Mutating an antibody Fv against TatB

The target is the preprotein translocase subunit TatB from Haematobacter.

Target sequence: MWDEDLDARDLRCPLPALRAQKRLARLSPGKVLRVLATDPMARIDIPHFCTETGHRLLESHENGVEITFLIQARG

Starting Fv, numbered sequentially along each chain: VH: QVQLQESGGGLVQPRGSLKLSCAASGFTFRSYTMNWVRQAPGKGLEWVARILKVRFGGATYYADSVRDRFTISRDDSQSMLYLQMNNLKTEDTGIYYCVRFAFDNDKDYWGQGTTLTVSS VL: DIQLTQSPSSLAVSAGEKVTMNCKSSQNLFDPVDKQNFLAWYRQKPGQSPKLLIYWASTRASGVPDRFTGSGSGTDFTLTISSVQAEDLAVYYCKQYLGLVTFGGGTKLEIK

Backbone model:
Amino acid sequence: MWDEDLDARDLRCPLPALRAQKRLARLSPGKVLRVLATDPMARIDIPHFCTETGHRLLESHENGVEITFLIQARG
Amino acid sequence: QVQLQESGGGLVQPRGSLKLSCAASGFTFRSYTMNWVRQAPGKGLEWVARILKVRFGGATYYADSVRDRFTISRDDSQSMLYLQMNNLKTEDTGIYYCVRFAFDNDKDYWGQGTTLTVSS
Amino acid sequence: DIQLTQSPSSLAVSAGEKVTMNCKSSQNLFDPVDKQNFLAWYRQKPGQSPKLLIYWASTRASGVPDRFTGSGSGTDFTLTISSVQAEDLAVYYCKQYLGLVTFGGGTKLEIK
């Protein structure tokens, strides 16, 4: 389902995207990073970040204040 | 009114270097991801490089054909985009466009292009 | 690396005729989160910079005439010009932006 976790809860944007950038740069192409966030702006930041970096946003869902993203590292 | 104007093209020998500039106006430059796209004579479009907006840390990305030879950079205080091109090859010959691709709106902005010729 | 293949490479038609051209992607361009196909179409008139016509596969950019229609999903996409005009003499490119950008090889449209 996914290969690594990044806990970015309680971080304000753009920090979840910047932390994800560092982790995704170290992942082999095709590996999936799960990112947990609580800042509502992450709904906008994370999808935009994926589009601009070429990483593929596979899944996004919410449970209460917690937002989960599955991001596949590009080649 | 958004404007992008490239400059710095010219004739260069193989293995030479050249730096292109793009002056941006009419928008908050630091808030936008910027790109270079090139077009060889009589050929199609090829994306070359991208530099992210300040919010996303200004990270840079390159097409494989130019990786380790080209460096994209920006000066947000002067609204300038740059492309440093080293170890030039004849296949780098073409028109180079400064581009702001649509993302938050439905408009692309392209400059007029500046021409690089790499010839012995 | 996502490859785009355009066909035909060129064609010639009379003004007023309907034209279709195709773009095929090596990978599915549909994004299940945004529910959009990351495919755009551009027109490049002789001596000019490219101009965006269509994004999200089927959404016309501002100021683009309604004779231009984008369609398709996944890996197969079509640009249609319902009644070609003289100013449509150009090369047309598809672009994917699901990964880092790549362009198709272009379709050259000539007007007789």

Nothing here is measured experimentally; structures and binding effects alike are computational predictions.

1. Consider VH K53R. Does it raise, lower, or preserve binding to the target? Result: It lowers predicted binding sharply. In the parent, the best design so far, Lys53 of CDR-H2 only grazes target His48 and Glu52. Arginine keeps the charge, but the variant cannot be placed reliably on the target. Its broader tip may fit poorly here.

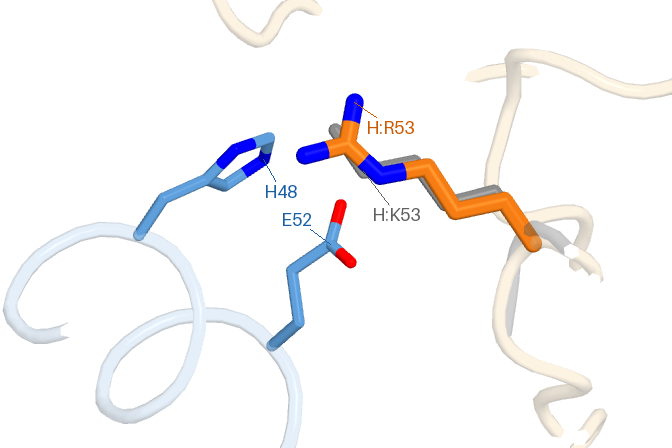
VH K53R overlaid on the parent's pose near target His48 and Glu52, with the old side chain gray, the new one orange and target residues blue. The close-ups each come from a single predicted structure, whose polar contacts are dashed; a bond that most other predictions lack is treated as absent in the text.

2. Does the VH R55K variant represent an improvement in binding? Result: No, a predicted regression. Arg55 in CDR-H2 rests against target Pro14 and forms a salt bridge with target Asp45. With lysine, the binding arrangement is uncertain. Positive charge alone is apparently not enough, so shape or hydrogen-bond geometry may matter.

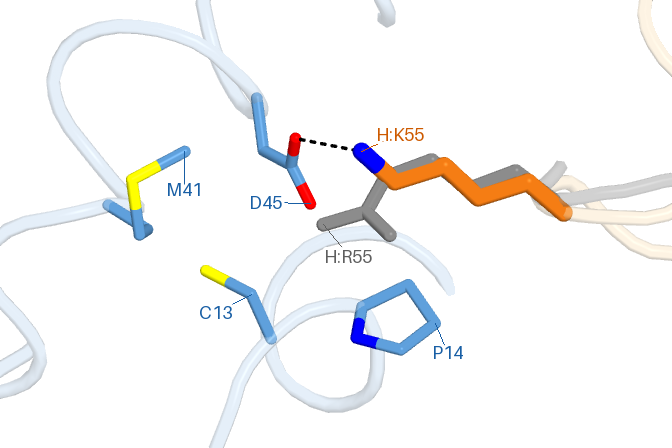
VH R55K with target Cys13, Pro14, Met41 and Asp45.

3. Is VH F56W something I'd regret ordering? Result: Probably; predicted binding gets much worse. Phe56 in CDR-H2 nestles among Asp45, His48, Phe49 and Glu52 on a target helix. The tryptophan variant yields no dependable complex, perhaps because this site fits a single ring too closely to accept a double one.

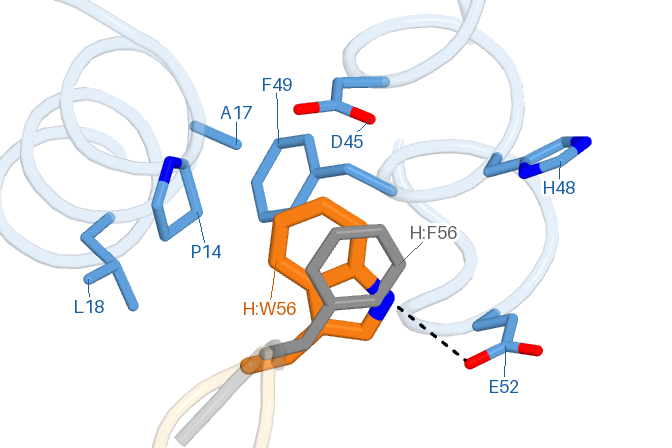
VH F56W with target Pro14, Ala17, Leu18, Asp45, His48, Phe49 and Glu52.

4. Consider VH R50K. Does binding rise, fall, or hold? Result: It is predicted to fall. Arg50 in CDR-H2 hydrogen-bonds to the backbone of target Glu52. Lysine is shorter and may not reach that backbone as well, though the variant's structure is too uncertain to confirm this.

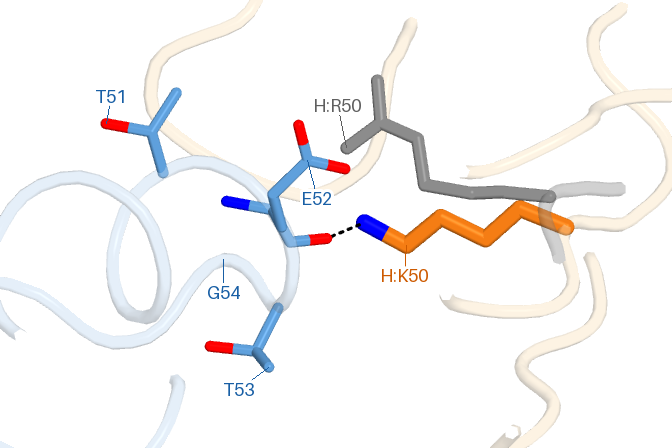
VH R50K with target Thr51, Glu52, Thr53 and Gly54.

5. Does VL G99A improve binding? Result: No, it is a computed regression. Gly99 in CDR-L3 just brushes target Gly54, and the alanine variant has no well-defined placement. So faint a contact explains little, although the loop may need glycine's small size or backbone freedom.

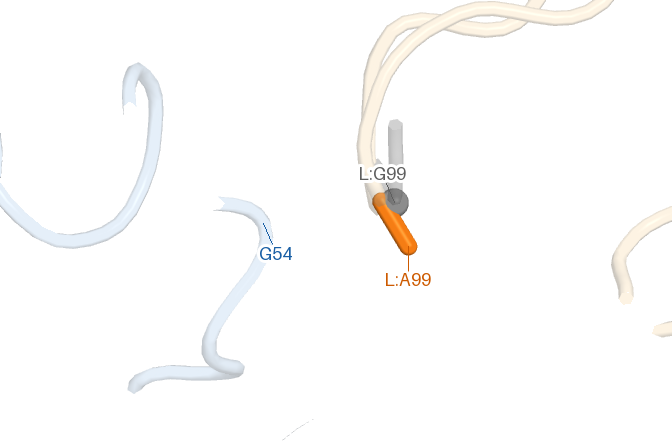
VL G99A overlaid on the parent's pose near target Gly54.

6. Would I regret ordering VL L100N? Result: Probably; modelled binding is far worse. Leu100 in CDR-L3 lies against target Arg74, whereas asparagine leaves the complex in doubt. A shorter, polar side chain is plausibly a poor partner for the hydrocarbon stretch of that arginine.

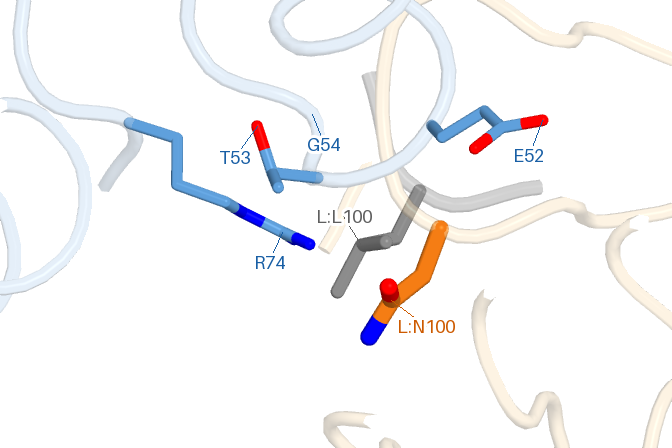
VL L100N with target Glu52, Thr53, Gly54 and Arg74.

7. Consider VH K53N. Does it raise, lower, or preserve binding? Result: It greatly lowers predicted binding. Asparagine gives up the length and charge of Lys53 near target His48 and Glu52, and no trustworthy pose emerges. Lost attraction to the glutamate could contribute, but cannot explain why arginine also fares badly.

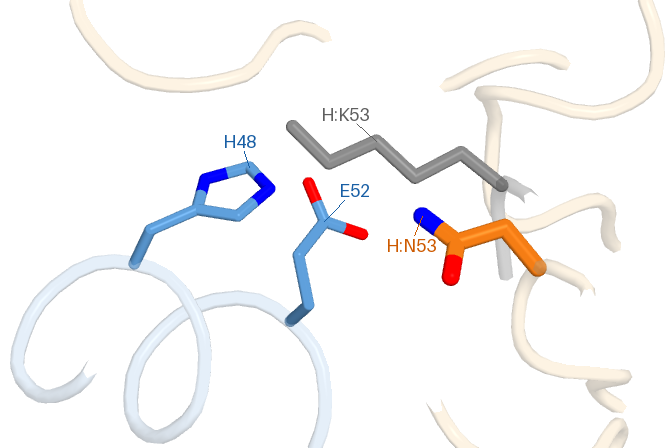
VH K53N with target His48 and Glu52.

8. Is the VH F56V variant an improvement? Result: No, a large predicted regression. Valine is hydrophobic but probably too short to span the target helix from Asp45 to Glu52 as Phe56 does, and its own contacts cannot be assigned. Together with the tryptophan trial, this suggests a site selective for size and shape.

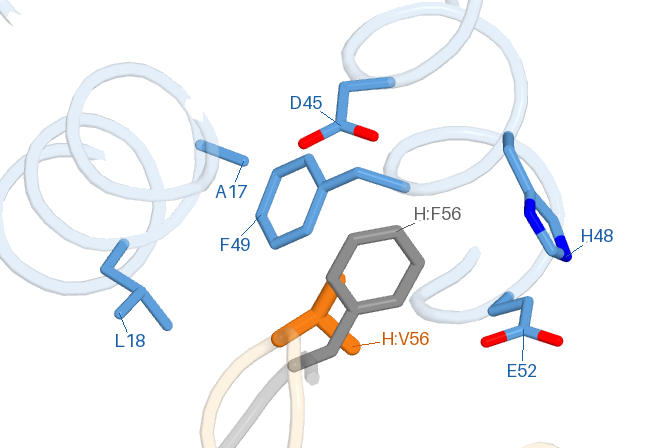
VH F56V overlaid on the parent's pose with target Ala17, Leu18, Asp45, His48, Phe49 and Glu52.

9. Is VH T33E an order I'd regret? Result: Probably; binding is expected to get much worse. Thr33 in CDR-H1 sits against target Glu52 and hydrogen-bonds to it. The variant settles into no clear pose. Glutamate replaces a hydrogen-bond donor with a negative charge, which likely repels the target carboxylate.

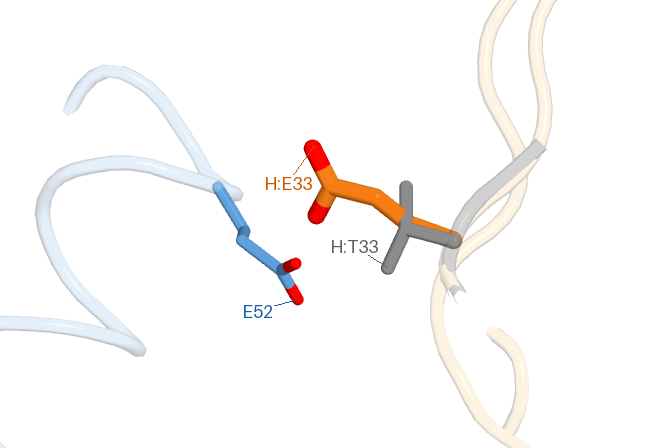
VH T33E overlaid on the parent's pose near target Glu52.

10. Consider VH K53T. Does binding rise, fall, or hold? Result: Predicted binding falls steeply. With short, branched threonine, the Fv again lacks a reliable placement. The marginal contacts of VH Lys53 with target His48 and Glu52 do not explain why this position is so sensitive.

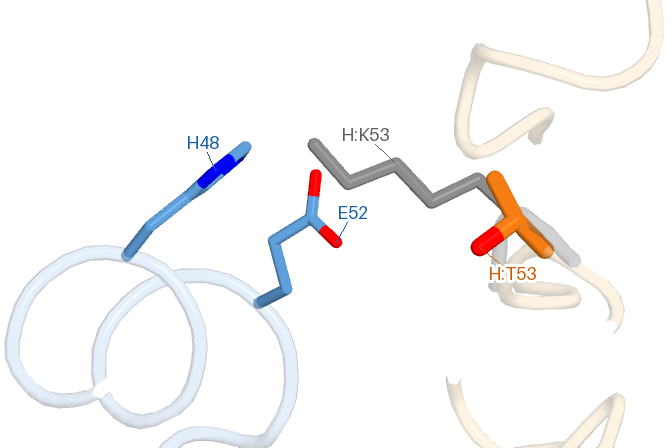
VH K53T overlaid on the parent's pose near target His48 and Glu52.

11. Does VH T33K represent an improvement? Result: No, a large computed regression. Lysine could in principle pair with target Glu52, yet no convincing complex forms in the prediction. Since long side chains of either charge do badly, the compact shape and hydroxyl of VH Thr33 appear to be what count.

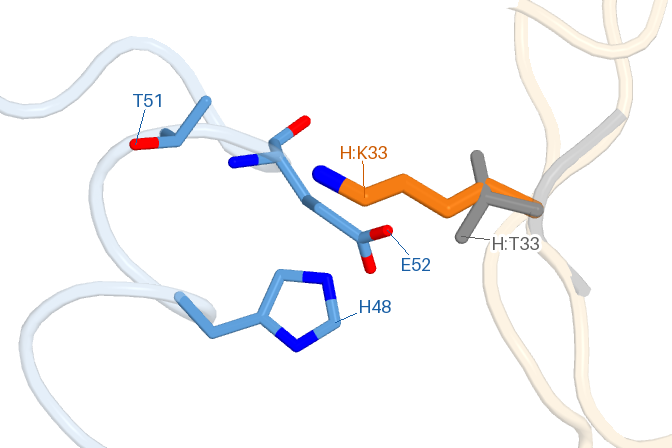
VH T33K overlaid on the parent's pose near target His48, Thr51 and Glu52.

12. Would I regret ordering VL F30D? Result: Probably; predicted binding gets worse. Phe30 in CDR-L1 makes only glancing contact with target Arg56, and the aspartate variant is too poorly defined to show a salt bridge. The contacts leave the loss unexplained, though the ring might support the loop's shape.

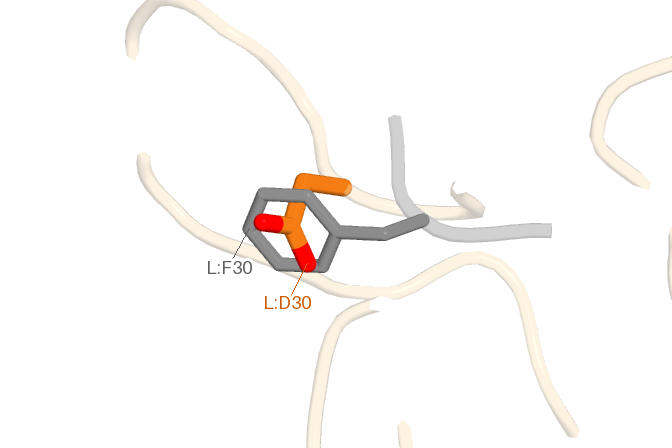
VL F30D, with no target residue near enough to be drawn.

13. Consider VH R55Y. Does it raise, lower, or preserve binding? Result: It raises predicted binding, and the variant becomes the parent. Tyr55 keeps the contact with target Pro14 and trades the salt bridge to target Asp45 for packing and a hydrogen bond. Elsewhere, VL Leu100 gains contact with target Thr53 and Gly54. Tyrosine and arginine both offer a flat group and a hydrogen-bond donor, a combination that lysine lacks and this site may prefer.

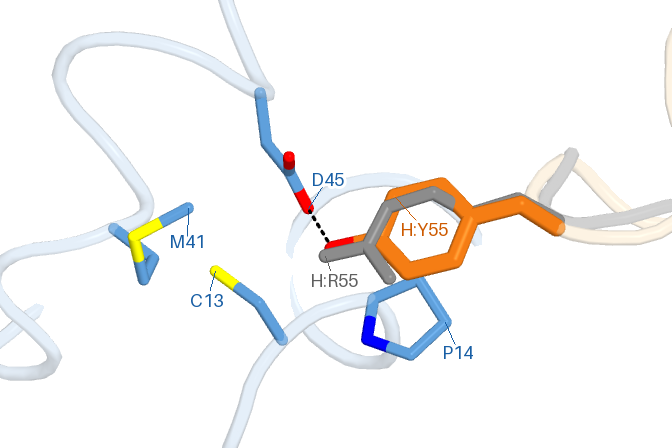
VH R55Y with target Cys13, Pro14, Met41 and Asp45.

14. Does adding VL D34Q improve binding? Result: Yes, a large predicted improvement, carried forward with VH R55Y. Asp34 in CDR-L1 has no consistent contact with the target, whereas Gln34 rests on target Pro47. The longer, neutral side chain probably reaches the nonpolar proline ring and suits it better than a carboxylate. VL Leu100 meanwhile loses its contact with target Gly54.

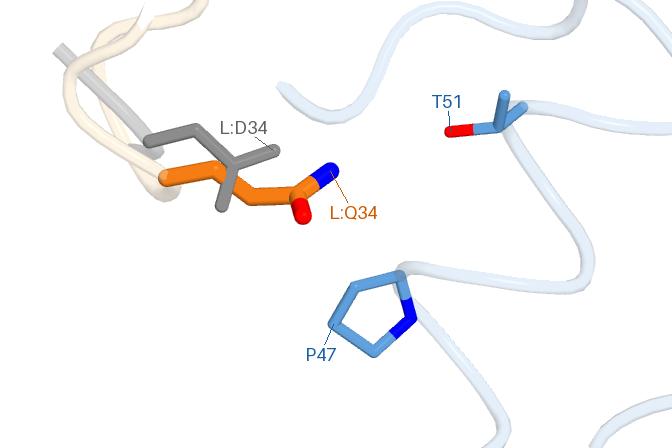
VL D34Q with target Pro47 and Thr51.

15. Is VL D31Q something I'd regret ordering? Result: No, it improves predicted binding and joins the parent. Asp31 in CDR-L1 scarcely reaches target Leu57, while Gln31 hydrogen-bonds to the backbone of that strand residue. Extra length and an amide that can both donate and accept likely make this possible. The gain comes although VH Phe103 no longer lies against target Thr51.

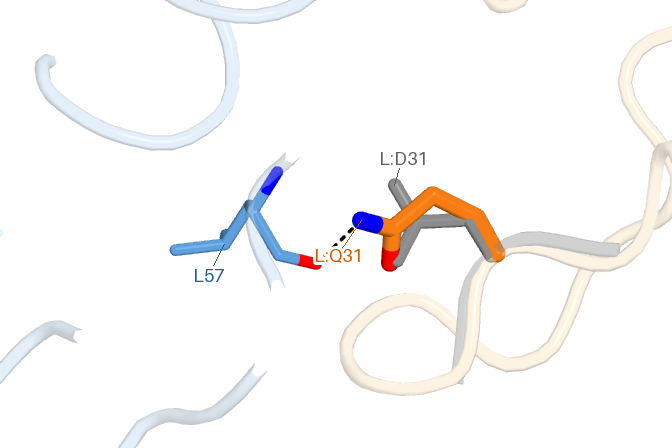
VL D31Q with target Leu57.

16. Consider VH L52G. Does binding rise, fall, or hold? Result: It is predicted to fall, so the parent stays. Leu52 in CDR-H2 presses against target Glu52, which glycine hardly contacts. New hydrogen bonds link VH Arg50 to the backbone of target Thr51 and the VH Lys53 backbone to target Glu52, and VH Phe103 regains target Thr51. However, VH Thr33 loses its packing against target Glu52, VH Tyr61 its hydrogen bond to target Gln21, and VL Phe38 its contact with target Thr51. The new contacts apparently do not repay these losses.

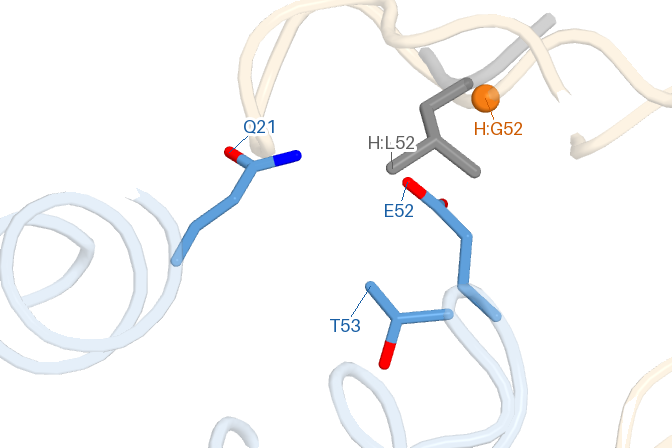
VH L52G with target Gln21, Glu52 and Thr53.

17. Does the VL L100R variant represent an improvement? Result: No, a predicted regression, and it is not kept. Leu100 leans on target Arg74, while Arg100 only skims it. Like charges may repel, and the earlier asparagine result also points to a preference for a nonpolar side chain.

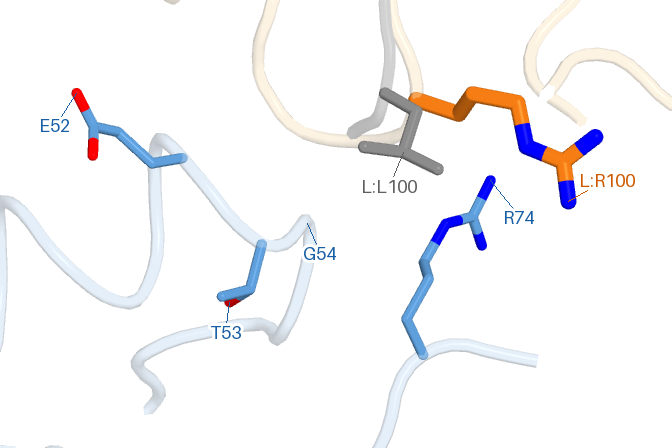
VL L100R with target Glu52, Thr53, Gly54 and Arg74.

The best design combines VH R55Y with VL D31Q/D34Q. It is predicted to bind far better than the starting Fv, and its interface is modelled with confidence.

Final sequence: VH: QVQLQESGGGLVQPRGSLKLSCAASGFTFRSYTMNWVRQAPGKGLEWVARILKVYFGGATYYADSVRDRFTISRDDSQSMLYLQMNNLKTEDTGIYYCVRFAFDNDKDYWGQGTTLTVSS VL: DIQLTQSPSSLAVSAGEKVTMNCKSSQNLFQPVQKQNFLAWYRQKPGQSPKLLIYWASTRASGVPDRFTGSGSGTDFTLTISSVQAEDLAVYYCKQYLGLVTFGGGTKLEIK

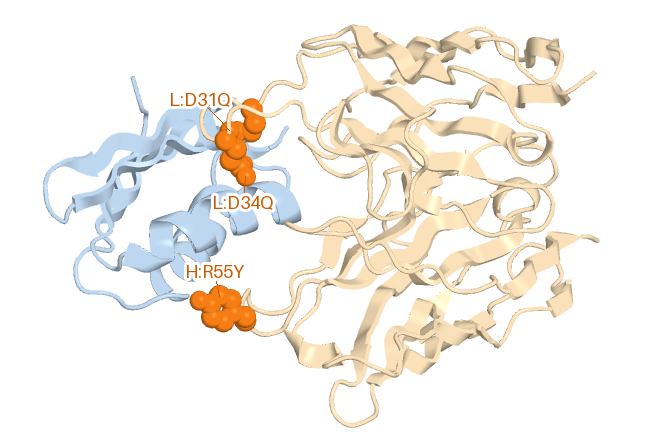
The final complex, with the target pale blue, the binder pale orange and the side chains of VH R55Y and VL D31Q/D34Q as orange spheres.

On the VH side, the predictions favor a close fit around target Glu52: a small hydrogen-bonding residue at Thr33, aliphatic bulk at Leu52, and Arg50 to reach the backbone. VH Phe56 supplies a suitably sized ring for the same helix, and VH Tyr55 offers target Pro14 and Asp45 a ring with a donor. Framework VH Tyr61 meets target Gln21 and Thr53, and VH Phe103 meets target His48, though neither is varied here.

On the VL side, they favor glutamine over aspartate at positions 31 and 34, reaching the target's Leu57 backbone and Pro47 respectively, and nonpolar Leu100 against target Arg74. Untested VL Gln27, Pro32, Val33 and Leu98 line the target strand from Arg56 to Ser60, while VL Phe38 covers target Thr51.

The predictions argue against long charged residues at VH 33, resizing VH Phe56, stripping the side chain from VH Leu52, lysine at VH 50 or 55, and polar or charged residues at VL 100. They also favor keeping VH Lys53, VL Phe30 and VL Gly99: a residue that makes little contact with the target is not necessarily free to change.